The target is a cupin from Sulfurifustis variabilis.

Target sequence: MVSTFRISALLLSGLFSALALAEAQSQERAFALTPDDPALKWGSCPEFMPKGCEIAVLNGDPSQPNADIFFKVPGGSAISRHWHTSPERMVLVSGELGVTYDEQETAILKPGMYAYGPAKLPHKAYCAEGAPCVLFIAFESPVDAVPTESAAKSSQ

Starting minibinder: QELTEEDLREREFFKRLAEEAKRKLEEGDREEALRIYELMKEAQRRYPRNGFYILFKIKAFENLRRAQ

A model of the two together, with the target as the first chain:
């Protein structure tokens, strides 16, 4: 009688192990990349952005919360006044970017500098002549940018 | 700054248009899917306040089309 209960316990333990392995099939994987990675899918920006503006999605779905992008403009680009429905958490990767939020002094971003942009606060920017400005941006809410003025030639 | 009621109506309209384009593509109605895709590209130029919202819907359709 005692030997039969020991065999049953071993079968139950084997079943738990198999279920645990089946649950370990998560799909998300870690990765790392740079702005010049050939796997990046760069696309053009809406017309109110400067000529040569490009965006690459790094992580997430930009129509959903918690997407990450690279934003790139040529040196000498003026980024017209706009706002986002989301806050922006940013690091400048390359170039030199002057950013002016409404009623605030211009902040000069250099590579490695962090910037925080509150939701719905209008701002403009200028990428200094020379190297392109590449900005890492993490969005909390779905990615958008809303111009505050009629689109004009922003290549100036 | 806030999205206007018009901005929100445009986003809802374009969301439905992108869903219809996807549905036509999945049904094999390539001609209608491409017609809707051209409407989405025209909408991006006409509605600059929603230009980024529309851009990401266009990109989603382009990726889906490549997978077909």
């Amino acid at each position: 009688m005692v030997s039969t209960f020991r065999i049953s316990a071993l079968l139950l333990s084997g079943l738990f192990s198999a279920l645990a392995l089946a649950e370990a099939q998560s799909q998300e994987r870690a990765f790392a990349l740079t702005p010049d990675d050939p796997a990046l899918k760069w696309g053009s920006c809406p017309e109110f952005m400067p000529k040569g503006c490009e965006i690459a999605v790094l992580n997430g779905d930009p129509s959903q919360p918690n997407a990450d992008i690279f934003f790139k403009v040529p040196g000498g680009s003026a980024i017209s006044r706009h706002w986002h429905t989301s806050p922006e958490r940013m690091v400048l990767v390359s170039g030199e970017l002057g950013v002016t939020y409404d009623e605030q002094e211009t902040a000069i971003l250099k590579p490695g500098m962090y910037a925080y942009g509150p939701a719905k606060l209008p701002h403009k920017a200028y990428c200094a002549e020379g190297a392109p400005c590449v900005l890492f941006i993490a969005f909390e809410s779905p990615v958008d940018a809303v111009p505050t003025e009629s689109a004009a030639k922003s290549s100036q | 700054q806030e999205l206007t009621e018009e901005d929100l109506r445009e986003r809802e309209f374009f969301k439905r248009l992108a869903e219809e384009a996807k549905r036509k593509l999945e049904e094999g109605d390539r001609e209608e899917a491409l017609r809707i895709y051209e409407l989405m590209k025209e909408a991006q130029r006409r509605y600059p306040r929603n230009g980024f919202y529309i851009l990401f819907k266009i990109k989603a359709f382009e990726n889906l089309r490549r997978a077909q």

All structures and outcomes here came from computed predictions, and no affinity was measured.

## Mutant 1: position 49

Changing R to D at position 49 caused a large drop in predicted binding against the template (the best design so far, initially the starting one). The binder's R49 had lain in a loop against the target's V146, and the mutant had no reliable docking. A short, acidic side chain probably could not replace arginine's long reach.

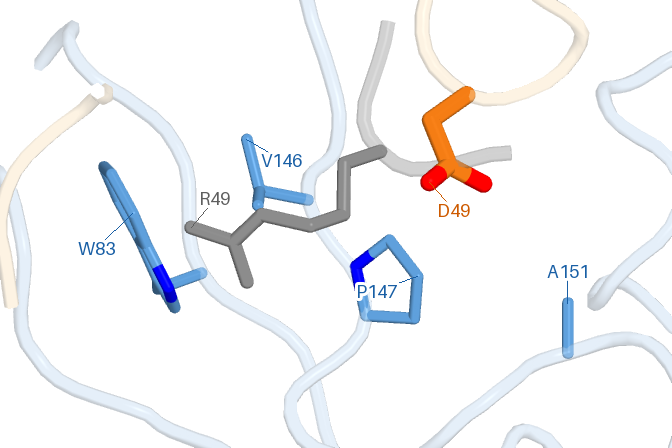
R to D at position 49 near the target's V146 and P147, with the old side chain gray, the new one orange and target residues blue. Here and below, any dashes link polar atoms that lie close in one sampled model; the discussion ignores those that don't recur across predictions.

## Mutant 2: positions 3 and 56

This model combined L to H at position 3 with F to V at position 56, and binding appeared badly impaired. The binder's L3, in the opening loop, had rested on the target's W83 and T85, while F56 in helix 3 had covered the target's I55, P62 and V143. No dependable pose remained. Both changes reduced hydrophobic surface, so neither could be blamed alone.

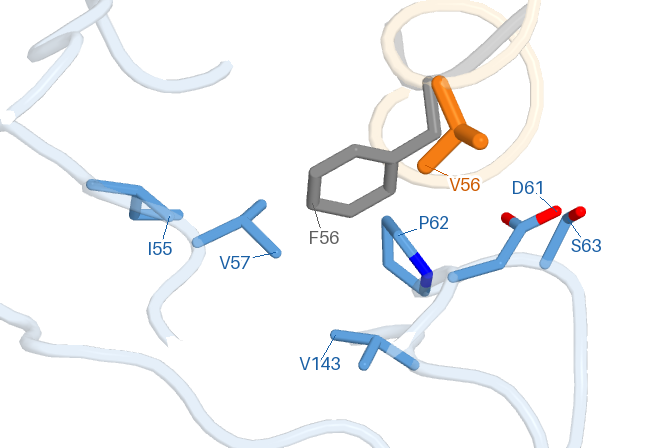
F to V at position 56, laid onto the earlier pose, near the target's I55, P62 and V143.

## Mutant 3: positions 11 and 44

With R to M at position 11 and Q to Y at position 44, predicted affinity went sharply down. R11 in helix 1 had formed a salt bridge with the target's D144, whereas Q44 in helix 2 only grazed the target's P46. The docking became uncertain, plausibly because methionine cannot pair with an acid, though the tyrosine may have contributed.

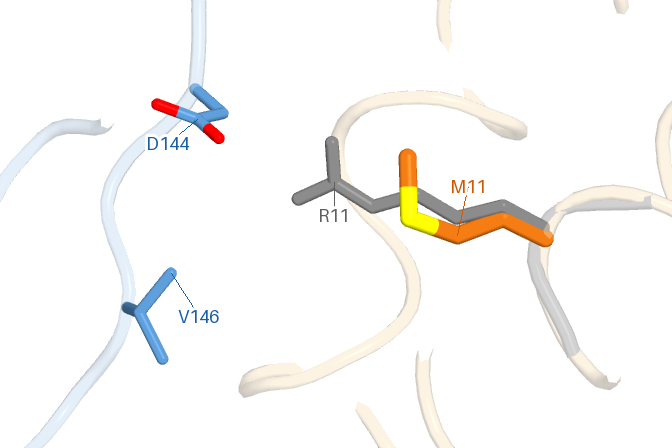
R to M at position 11, laid onto the earlier pose, beside the target's D144 and V146.

## Mutant 4: position 49

Once R was changed to L at position 49, binding was expected to fall far below the template's. Leucine might seem a natural partner for the target's V146, yet the model found no convincing placement. Arginine's length or polar tip apparently mattered beyond simple greasy contact.

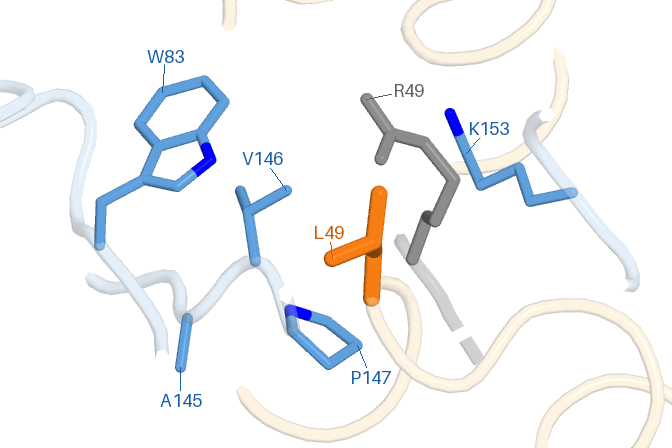
R to L at position 49 near the target's V146 and P147.

## Mutant 5: positions 57 and 63

Against the template, the mutant with K to A at position 57 and N to Q at position 63 was predicted to bind tighter. Both sit in helix 3. Position 57 brushed the target's S63 before and after, while position 63 moved its light contact from the target's K41 to V57, G60 and P62. The binder's F56 also gained the target's I69, and its A60 gained P62. The helix perhaps seated better, and this pair of changes became part of the template.

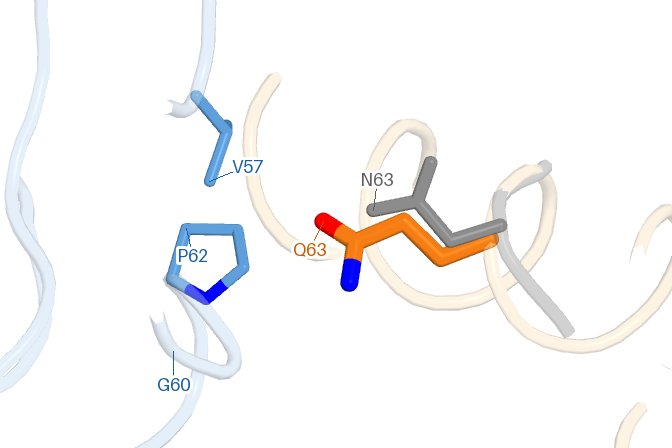
N to Q at position 63, with the old binder laid onto the new pose, near the target's V57, G60 and P62.

## Mutant 6: position 2

The predicted effect of E to D at position 2 was neutral. The shorter acid in the opening loop kept the salt bridge to the target's K120 but no longer packed against it. The template kept E2.

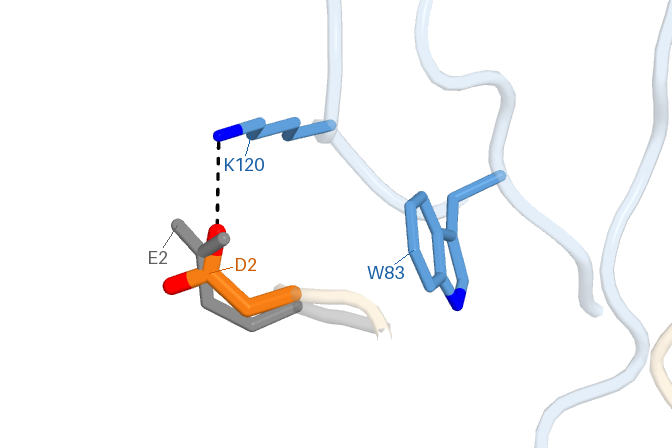
E to D at position 2 beside the target's W83 and K120.

## Mutant 7: position 51

Modelling G to F at position 51 appeared to impair binding severely. The binder's G51, at the start of helix 3, had just skimmed the target's P46, and the mutant could not be placed with confidence. There was probably no room for a ring there.

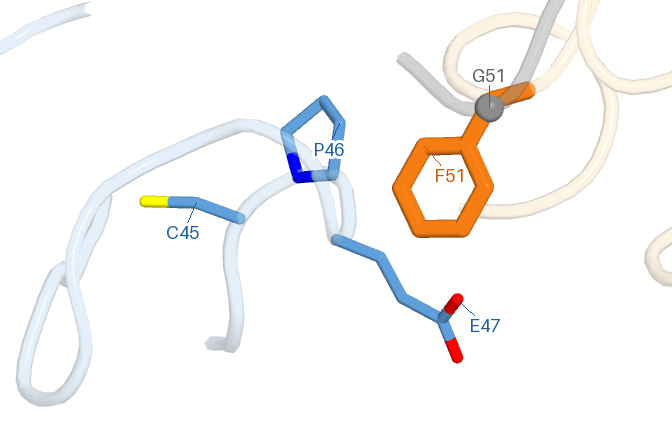
G to F at position 51 near the target's C45, P46 and E47.

## Mutant 8: position 2

For E to K at position 2, predicted affinity stayed flat. Reversing the charge removed the salt bridge with the target's K120 and left only a glancing contact with its W83. That bridge therefore seemed dispensable, although the template stayed as it was.

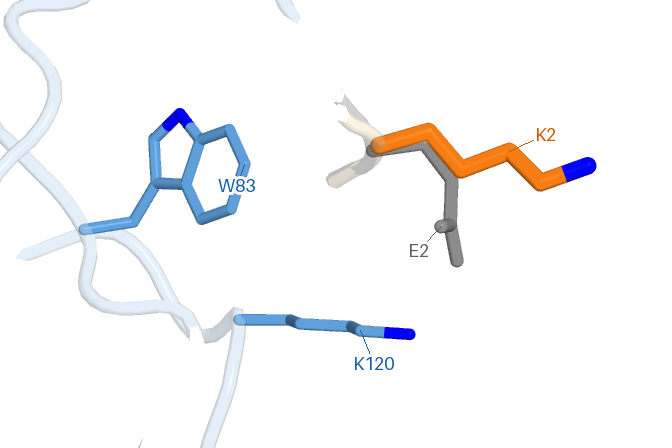
E to K at position 2 beside the target's W83 and K120.

## Mutant 9: positions 11 and 52

With R to Y at position 11 and F to E at position 52, binding was expected to decrease greatly. The binder's F52 in helix 3 had nestled among the target's P46, F48, M49, I55, D144 and A145. The mutant put an acid into that largely nonpolar site and also removed the charge that paired with the target's D144. Either could explain why no reliable pose emerged.

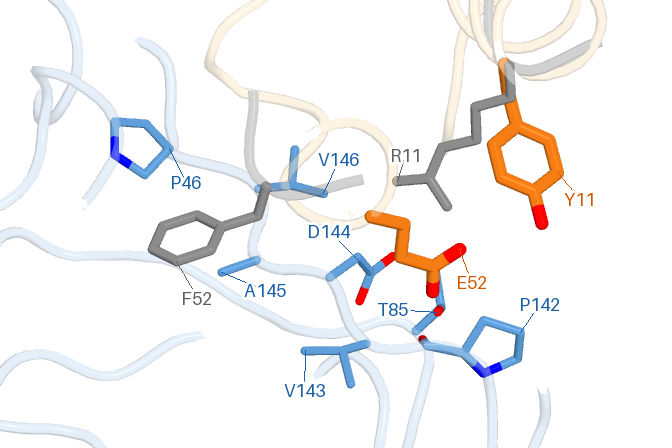
F to E at position 52 and R to Y at position 11, laid onto the earlier pose, near the target's P46, D144 and A145.

## Mutant 10: position 66

The mutant with R to D at position 66 was predicted to bind tighter than the template. Near the end of helix 3, the binder's R66 had lain against the target's K41, positive beside positive. Aspartate formed a salt bridge there instead, likely turning repulsion into attraction. D66 was carried forward.

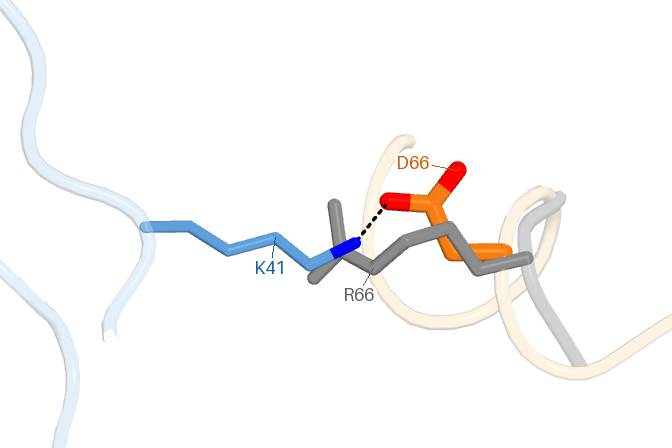
R to D at position 66 beside the target's K41.

## Mutant 11: positions 52 and 56

The joint effect of F to M at position 52 and F to A at position 56 was an improvement in predicted binding. M52 kept the target's P46, I55, D144 and A145 but gave up F48 and M49. A56 held only the target's P62, releasing I55, V57, I69 and V143. Meanwhile the binder's K59 gained a hydrogen bond to the backbone of the target's K41. Smaller side chains may have let helix 3 settle more favorably, and both entered the template.

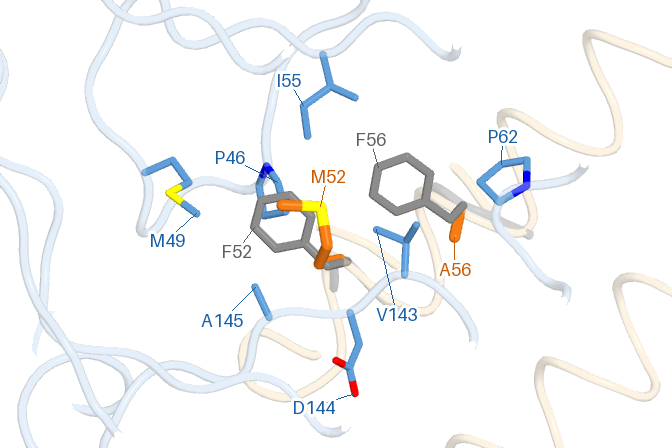
F to M at position 52 and F to A at position 56 near the target's P46, I55, P62 and A145.

## Mutant 12: positions 59 and 66

Here the model carried K to E at position 59 and D to N at position 66, and binding appeared much weaker. The binder's K59 had bonded to the target's K41 backbone and leaned on its I55 and V57, while D66 had paired with K41's charge. Neither replacement held a steady contact. The pose shifted, taking the binder's M52 off the target's P46, I55 and D144. New backbone hydrogen bonds from the binder's G51 and Y53 to the target's A145 and V143 evidently did not compensate.

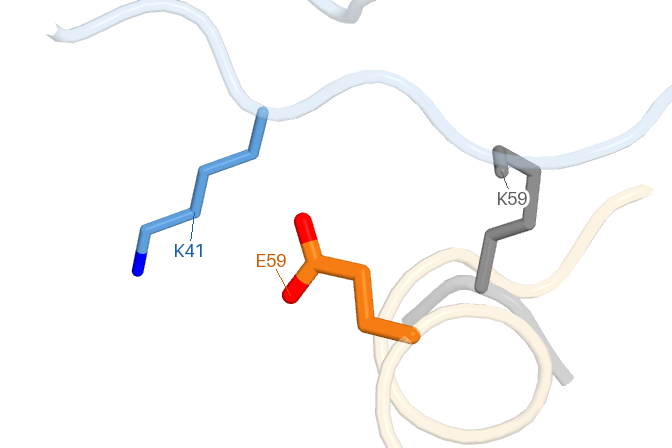
K to E at position 59, with the old binder laid onto the new pose, near the target's K41.

## Mutant 13: positions 11 and 52

Predicted affinity dropped steeply with R to N at position 11 and M to W at position 52. No trustworthy docking remained. Asparagine could not form a salt bridge with the target's D144, and tryptophan may have overfilled the space by its P46, I55 and A145, but the two effects were not separated.

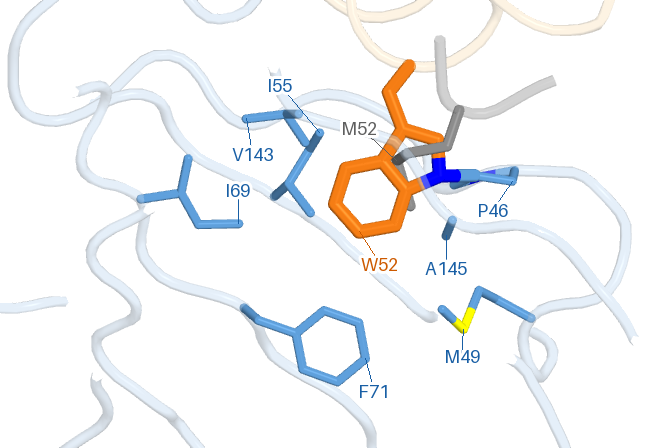
M to W at position 52 near the target's P46, M49, I55 and A145.

## Mutant 14: positions 2, 49 and 59

Given E to S at position 2, R to H at position 49 and K to E at position 59, binding was expected to decline sharply. S2 lost the bridge to the target's K120, while H49 still met its V146 and added P147. E59 only grazed the target's G43 and P62, and the binder's Q63 lost a hydrogen bond to the target's G60 backbone. Position 2 had tolerated other changes, so suspicion fell on 49 and 59. Glutamate cannot donate lysine's hydrogen bond to the target's K41.

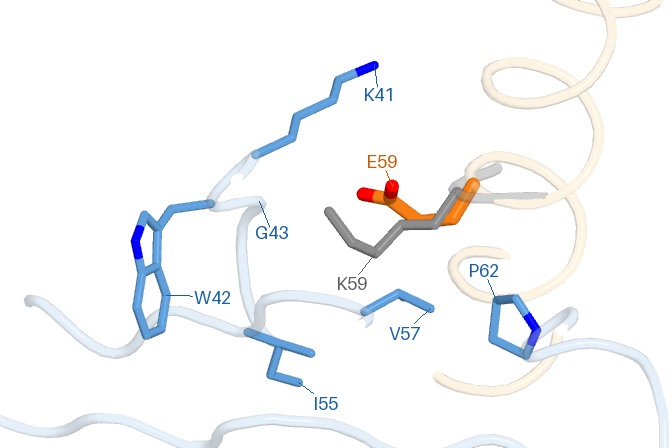
K to E at position 59 near the target's K41, G43, I55 and V57.

## Mutant 15: positions 56 and 60

Compared with the template, the mutant with A to F at position 56 and A to P at position 60 was predicted to bind far more weakly. F56 reached the target's I55 and V143 again, but P60 lost alanine's contact with the target's P62. The binder's K59 and Q63 both lost their hydrogen bonds to the target backbone. Proline may have distorted helix 3, or the ring may have displaced it.

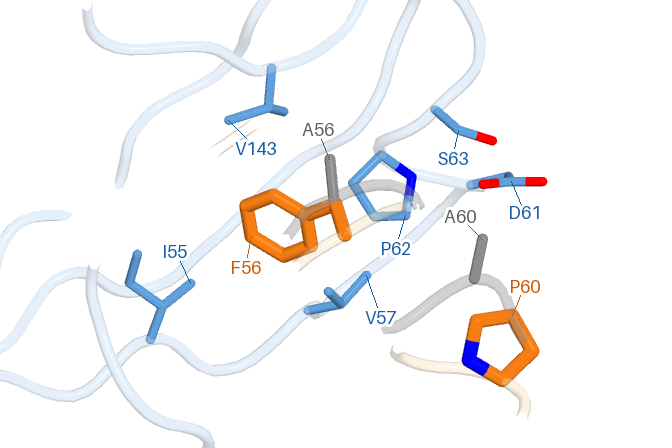
A to F at position 56 and A to P at position 60 near the target's I55, P62 and V143.

## Mutant 16: positions 56 and 59

The effect of A to F at position 56 with K to T at position 59 was a large reduction in predicted binding. F56 spread across the target's I55, V57, P62 and V143, but the short T59 reached only P62, losing the bond to K41. The binder's A60 also left the target's P62, and Q63 lost its hydrogen bond. Extra ring packing apparently could not offset these losses.

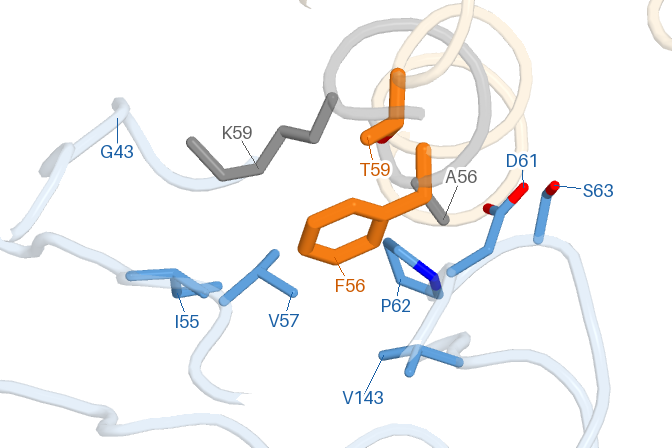
A to F at position 56 and K to T at position 59 near the target's I55, V57, P62 and V143.

## Mutant 17: positions 1, 14 and 18

This model combined Q to M at position 1, F to V at position 14 and A to L at position 18, and binding appeared enhanced. M1 stayed against the target's W83 and P122, giving up glutamine's hydrogen bond to W83 and its contact with K120. In helix 1, position 14 remained clear of the target and L18 just reached its S63.

Elsewhere, the binder's K22 gained a salt bridge with the target's D61, R49 hydrogen bonded to the target's P147 backbone, and M52 traded the target's I55 for M49. Repacking of helix 1 may have helped, but no single change could be credited. All three joined the template.

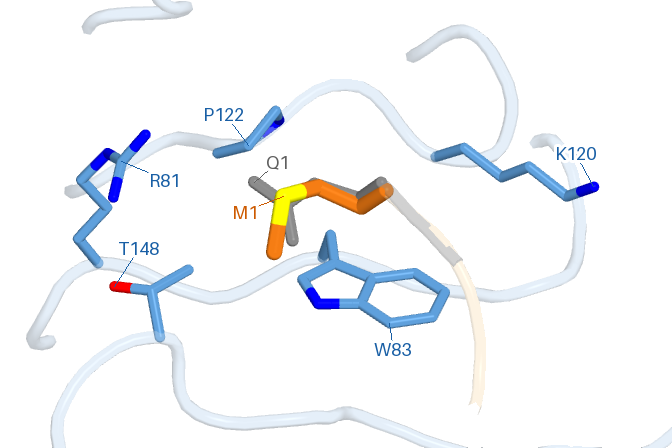
Q to M at position 1 near the target's W83, K120 and P122.

## Mutant 18: position 19

Predicted affinity held level with E to A at position 19. Neither side chain at this helix 1 position made steady contact with the target, which fit the neutral result. The template kept E19.

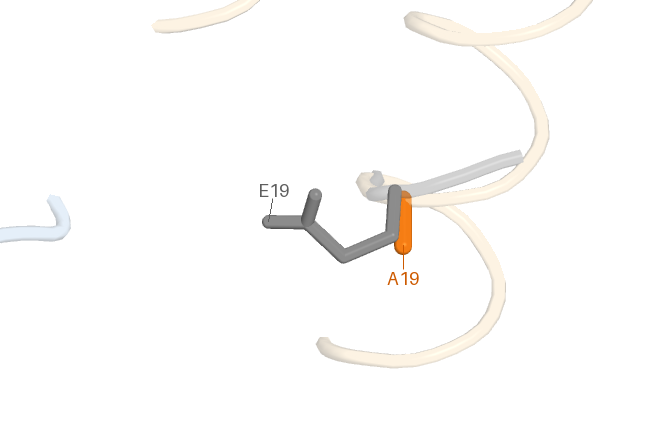
E to A at position 19, with no target residue close enough to be drawn.

## Mutant 19: positions 11 and 59

Once R became W at position 11 and K became R at position 59, binding was expected to fall well below the template's. The model gave no credible pose. Tryptophan removed the charge facing the target's D144, and arginine, although still positive, may have fitted poorly by its K41, I55 and V57. Their separate effects remained unknown.

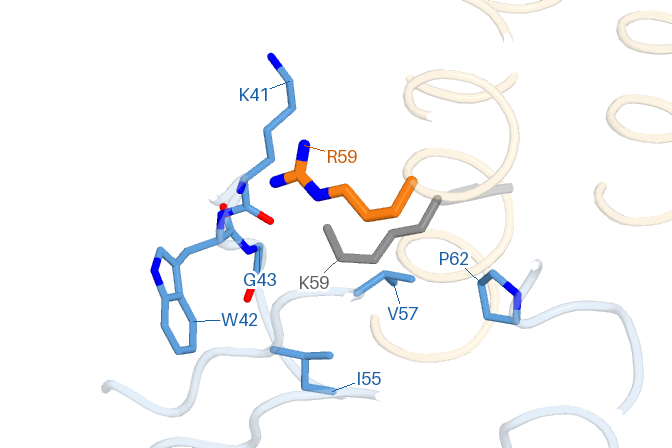
K to R at position 59 near the target's K41, I55 and V57.

## The best design

Mutant 17 was the best overall, with a confidently modelled interface and far better predicted binding than the start.

Final sequence: MELTEEDLREREFVKRLLEEAKRKLEEGDREEALRIYELMKEAQRRYPRNGMYILAAIKAFEQLRDAQ

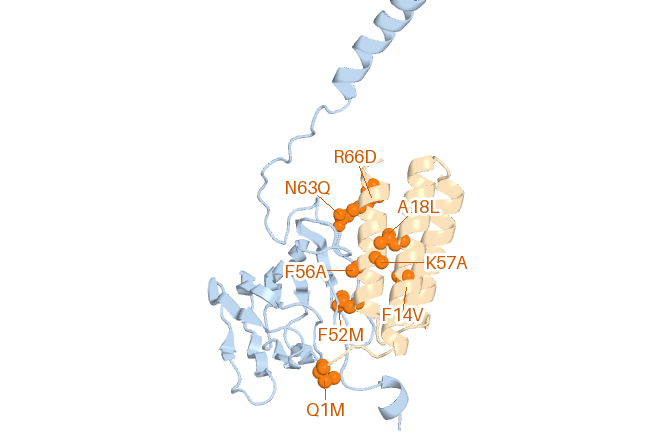
The whole final complex, with the target pale blue, the binder pale orange and side chains that differ from the start as orange spheres.

## What this target wants

The predictions favored a helix 3 with modest nonpolar side chains: M52 against the target's P46, M49 and A145, L55 on its I55, and A56 and A60 on its P62. Along the same helix, they favored K59 and Q63 bonding to the target backbone at K41 and G60, and an acid at position 66 facing the target's K41.

Outside that helix, they favored R49 beside the target's V146 and P147, and R11 paired with its D144, though R11 was only ever replaced alongside other changes. In the best model, the binder's K22 met the target's D61, and M1 and L3 lay against its W83. Binder positions 2 and 19 looked tolerant.

The clearest things to avoid, by these predictions, were D or L at binder position 49, a bulky ring at 51 and a positive charge at 66. Replacing R11 or K59, putting E or W at 52, or putting proline at 60 also looked risky, on evidence from combined changes.